# Mutations in a nanobody designed against a CGNR zinc finger protein

The target was a CGNR zinc finger domain-containing protein from Actinomadura, possibly a single domain of it.

Target sequence: MAAAVALVNATTSTGGDDSADALRRLLRDNQFFWQEFDPRDAGDFRRWGRTLRPFFEMPGIEAAMALLNSLMLEIPMHPHLAEHEPHGLHMHYAPPSSGLPHRFRATTLMNLAELVVEHGLTRTGVCAADGCDRVYADTSRAGRRRFCSDACANRTNVAAFRARHRS

Starting nanobody, numbered sequentially along the chain: QVQLQESGGGLVQAGGSLRLSCAGSGRTSSVRTMAWFRQAPGKEREFVSSIWLSSGLAVYRDSVKGRFTIARDNAANAVYLQMNSLKPEDTAVYYCAAGWSNKGSQYWGQGTQVTVSS

All structures and binding effects described here were predicted by computation, and none was measured in a laboratory.

## S55F and Q106I

S55F in CDR2 and Q106I in CDR3 were assessed together against the starting design, the initial reference. The verdict was a predicted loss. Neither original residue had a steady target contact, and the mutant could not be placed reliably on the target. The contacts therefore offered no explanation, and the reference was kept.

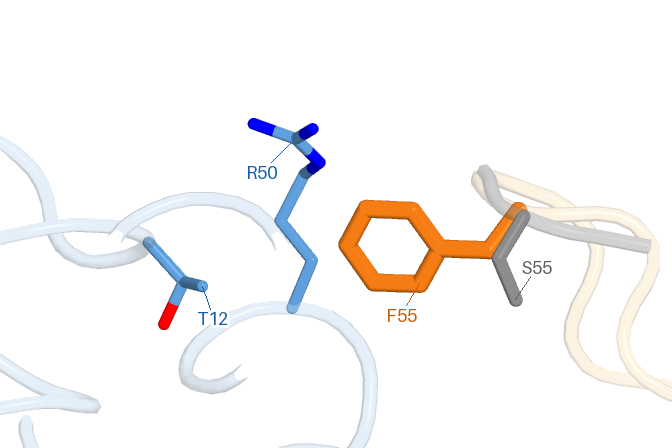
S55F near target T12 and R50, with the old side chain in gray, the new one in orange and target residues in blue. Throughout, dashed lines are the polar contacts of just the one model drawn; some don't hold up in repeat predictions, and the text doesn't count them.

## S54R and L57I

Computed binding for the CDR2 pair S54R and L57I was tighter. Binder S54 had made no steady contact, whereas the arginine grazed target T12. Binder L57 had brushed target T51, P54 and L67, while the isoleucine packed against P54. Binder A35 also gained contact with target P59, although binder R32 lost its salt bridge to target D133. Firmer nonpolar packing may have helped, but neither mutation was isolated. This mutant became the reference.

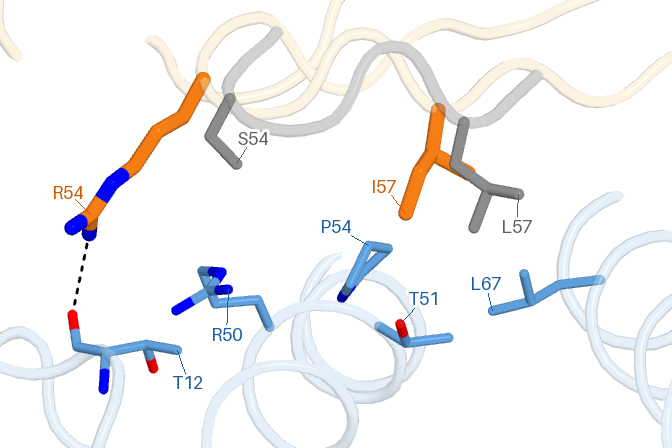
L57I and S54R with target T12, R50, T51, P54 and L67.

## N102S and K103R

Given N102S and K103R in CDR3, the model expected greatly diminished binding. In the reference, binder N102 only skimmed target V126, and binder K103 had no persistent partner. The mutant yielded no dependable binding geometry, so the loss could not be traced to either mutation. Both were dropped.

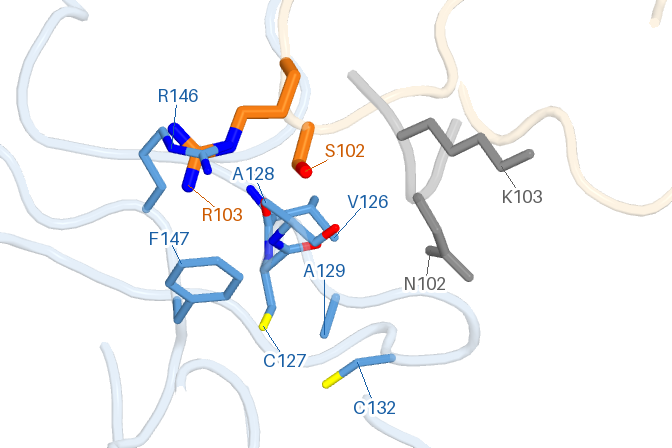
K103R and N102S laid onto the reference pose, near target V126, C127, A128 and R146.

## V59W and W100I

The binder with V59W in CDR2 and W100I in CDR3 was predicted to underperform the reference by a wide margin. Binder V59 had rested on the target helix at A63, A66 and L67, and binder W100 had covered target E57, M58 and P59. No reliable complex emerged. Added bulk at the first site or lost aromatic surface at the second could have been responsible, and neither mutation was kept.

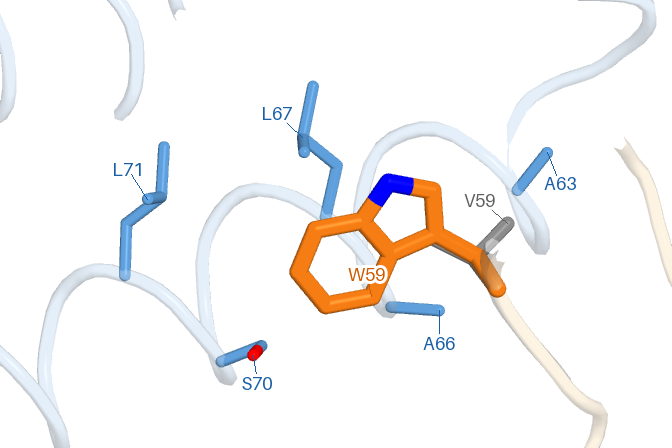
V59W laid onto the reference pose, beside target A63, A66, L67, S70 and L71.

## W52F

W52F in CDR2 was assessed alone, and the verdict was a predicted loss. Binder W52 had lain against target P54, E57 and M58 while hydrogen bonding to the P54 backbone. Phenylalanine kept that packing but had no ring NH to donate the bond. Binder I57 gained contact with target T51, yet the result suggested that the missing polar interaction mattered more. The reference was unchanged.

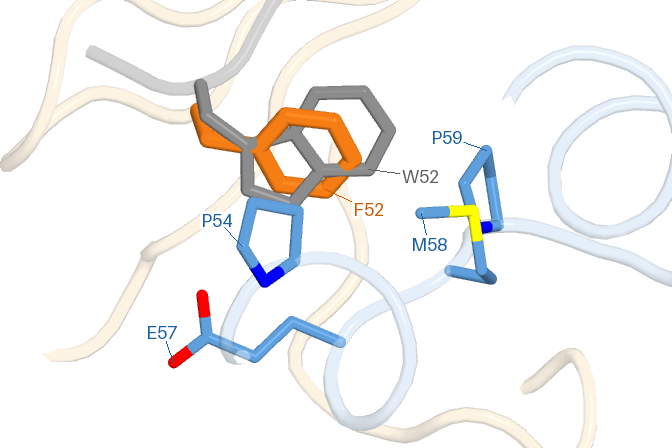
W52F with target P54, E57, M58 and P59.

## N102I

Computed binding for N102I in CDR3 was much weaker. Binder N102 had only a marginal contact with target V126, but replacing its polar amide with a branched hydrocarbon left the complex without a well-defined arrangement. The position may need polarity, perhaps for the shape of the loop, although that faint contact did not account for so large a loss. The mutation was discarded.

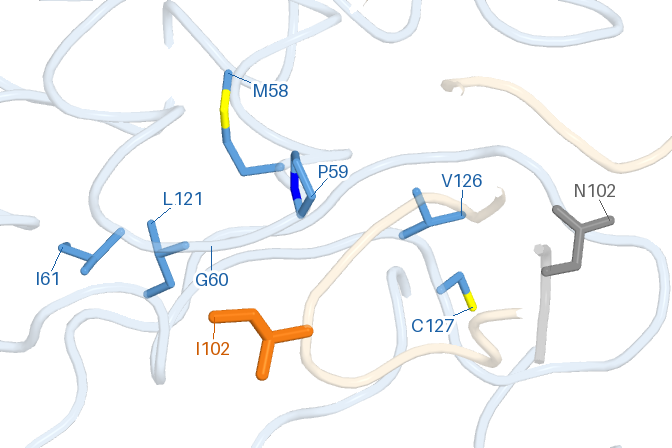
N102I laid onto the reference pose, near target M58, P59, L121 and V126.

## W52H

Given W52H in CDR2, the model expected greatly improved binding. Histidine kept the tryptophan's packing on target P54, gave up its packing on E57 and M58, and hydrogen bonded to E57 instead of the P54 backbone. Other binder residues gained contacts: S50 with target P59, I57 with target T51, and V59 with target M58.

The smaller ring probably let CDR2 settle closer while still donating a hydrogen bond, which phenylalanine could not do. This mutant became the reference.

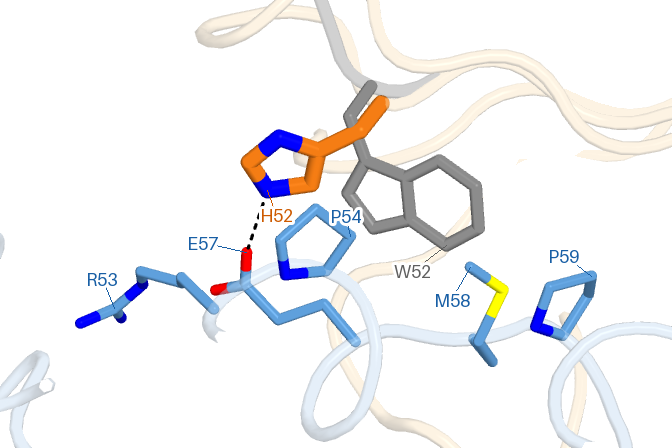
W52H with target R53, P54, E57, M58 and P59.

## K103R

The binder with K103R in CDR3 was predicted to underperform the reference. The lysine had no steady contact, whereas the arginine hydrogen bonded to the backbone of target F55, M58 and T124 and to the T124 side chain, and packed against target F56 and L121.

However, the nanobody shifted on the target. Binder Q106 reached target P59, but binder F37 and S50 lost it, and binder T33 lost its hydrogen bond to the target E57 backbone. The new contacts apparently did not repay the disruption, and the lysine was retained.

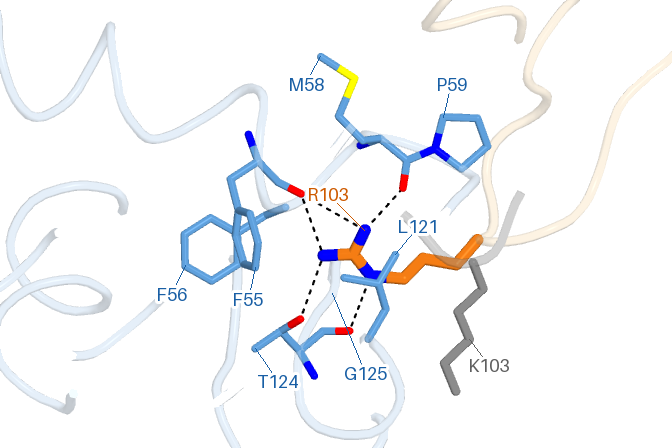
K103R with target F55, F56, M58, L121 and T124.

## V59T and G104W

V59T in CDR2 and G104W in CDR3 were assessed together. The verdict was a large predicted loss. Threonine kept the valine's contacts with target A66 and L67 but lost M58 and A63. The tryptophan packed on target A128 and R146, where glycine had made no lasting contact. A hydroxyl may have suited the nonpolar patch poorly, or removing glycine may have strained CDR3. The two effects could not be separated, and both mutations were dropped.

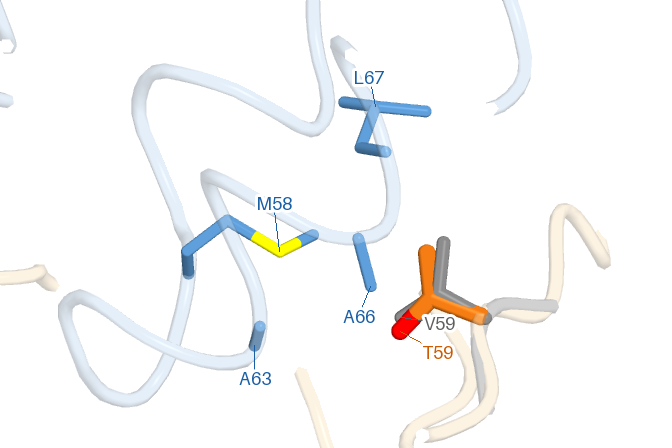
V59T with target M58, A63, A66 and L67.

## V59Y

Computed binding for V59Y in CDR2 was much weaker. Binder V59 had fitted against target M58, A63, A66 and L67, and the tyrosine mutant could not be positioned with confidence. This compact hydrophobic patch probably lacked room for an aromatic ring, consistent with the earlier mutant containing V59W. Valine was kept.

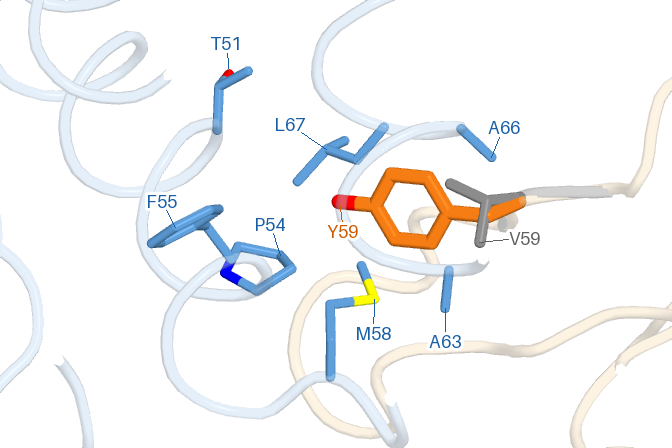
V59Y laid onto the reference pose, near target P54, M58, A63, A66 and L67.

## N102S

Given N102S in CDR3, the model expected essentially unaltered binding. In this reference, binder N102 lightly touched target F56, E57, M58, T124 and G125. Serine instead packed on target V126 and hydrogen bonded to its backbone. Together with N102I, this suggested that the position tolerated small polar side chains. With no clear gain, the reference stayed in place.

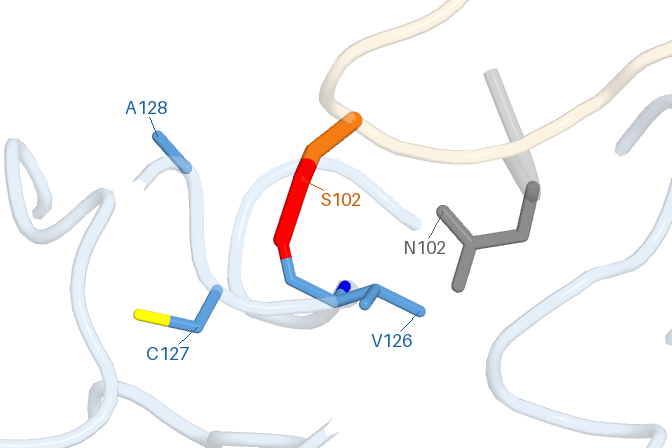
N102S with the reference binder laid onto the new pose, near target V126, C127 and A128.

## S50E

The binder with S50E in CDR2 was predicted to fall far short of the reference. Binder S50 had sat against target P59, whereas glutamate contacted target A63. Binder Q106 gained P59, but binder F37 lost it, and binder T33 lost its bond to the target E57 backbone. A longer, charged side chain probably disturbed the close fit around the proline. The mutation was not carried forward.

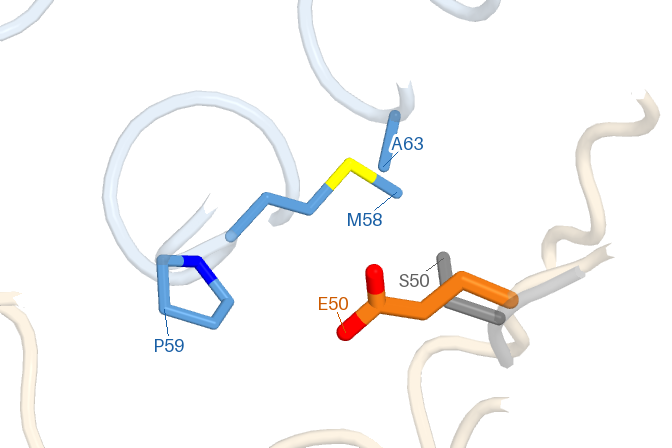
S50E with target M58, P59 and A63.

## R32Y

R32Y in CDR1 was assessed alone, and the verdict was a large predicted loss. Binder R32 had packed against target E57 and formed a salt bridge with it, despite lying near the like charge of target R53. Tyrosine packed on target E57 and V126 but could not supply the ion pair, and binder V59 lost contact with target M58. The salt bridge appeared to outweigh any repulsion, so arginine was retained.

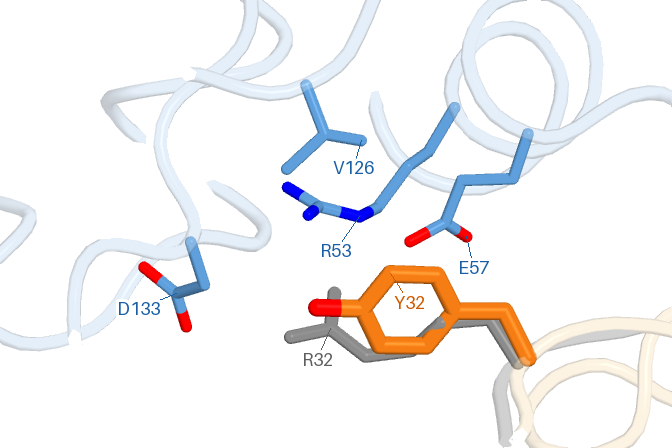
R32Y with target R53, E57, V126 and D133.

## S55F

Computed binding for S55F in CDR2 was tighter. Binder S55 had only brushed target R50 and P54, while phenylalanine packed against target T12, R50 and R53. Binder N102 also gained a hydrogen bond to target Y136. Aromatic rings pack well against arginine side chains, which may explain the gain. The earlier loss with S55F could have reflected its partner Q106I or the different CDR2 around it. This mutant became the reference.

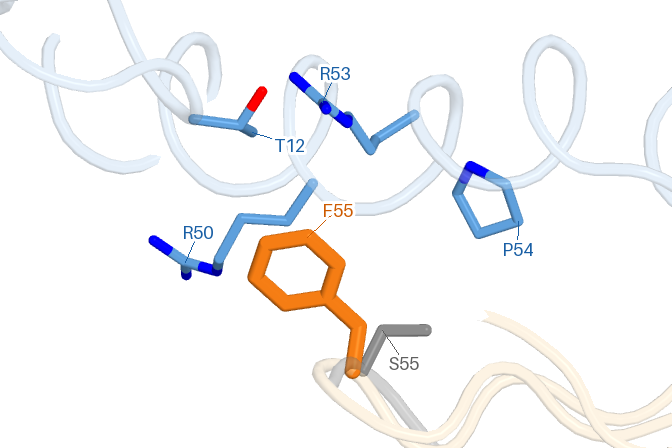
S55F with target T12, R50, R53 and P54.

## V31I and N102K

Given V31I in CDR1 and N102K in CDR3, the model expected diminished binding. Binder position 31 had no steady contact with either side chain. Binder N102 had packed on target G125 and V126 and hydrogen bonded to the V126 backbone and Y136. Lysine instead packed on target T122 and bonded to its backbone.

Binder H52 gained packing on target E57 and binder Q106 bonded to the target P59 backbone, but binder V59 lost target A63. Losing the asparagine's bonds was a plausible cause, though V31I could not be excluded. Neither mutation was kept.

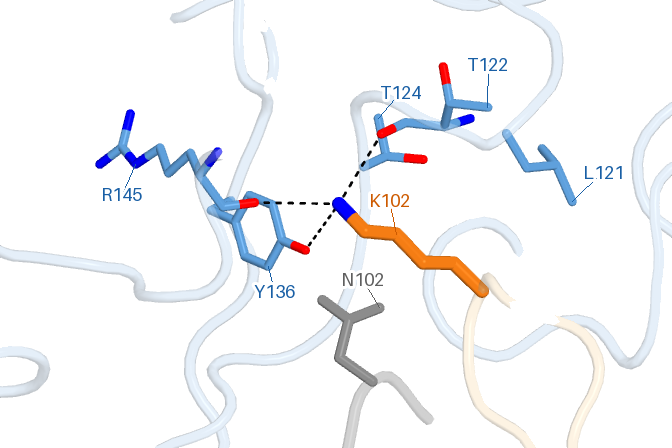
N102K with the reference binder laid onto the new pose, near target L121, T122, T124 and Y136.

## Final design and target preferences

The best design carried W52H, S54R, S55F and L57I, all in CDR2. It had a confidently modelled interface and was predicted to bind far better than the starting nanobody.

Final sequence: QVQLQESGGGLVQAGGSLRLSCAGSGRTSSVRTMAWFRQAPGKEREFVSSIHLRFGIAVYRDSVKGRFTIARDNAANAVYLQMNSLKPEDTAVYYCAAGWSNKGSQYWGQGTQVTVSS

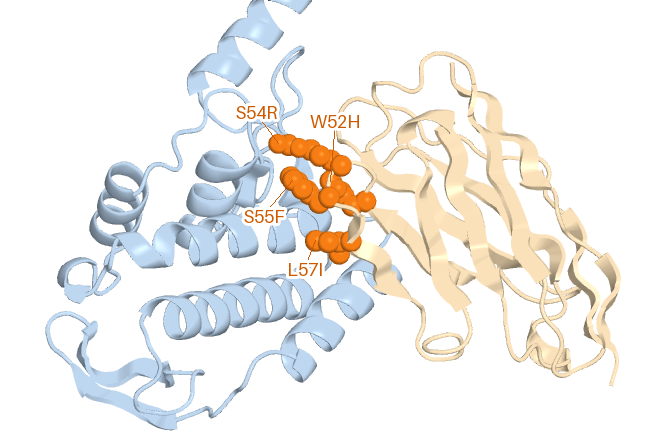
The final complex, with the target in pale blue, the binder in pale orange and the side chains that differ from the start as orange spheres.

The predictions favored close packing around target P59, supplied by binder A35, F37, F47, S50 and W100, with a small, uncharged residue at position 50. Beside this, target M58, A63, A66 and L67 suited a compact hydrophobic valine at binder position 59. Target E57 was the main polar anchor. It favored a positive charge at binder position 32 and a small hydrogen-bonding ring at 52, while its backbone bonded to binder T33.

Further along CDR2, the predictions favored an aromatic residue at 55 against target T12, R50 and R53. Binder R54 bonded to the target T12 backbone and binder I57 packed on target T51 and P54, though their benefit was established only as a pair. In CDR3, a small polar residue suited position 102 near target V126 and Y136, and binder K103 finally lay against target A128 and the C132 backbone.

The predictions argued against tyrosine at binder position 32 or 59, glutamate at 50, a ring without a hydrogen bond donor at 52, isoleucine at 102 and arginine at 103. New contacts did not improve predicted binding when they came at the expense of the fit around target E57 and P59.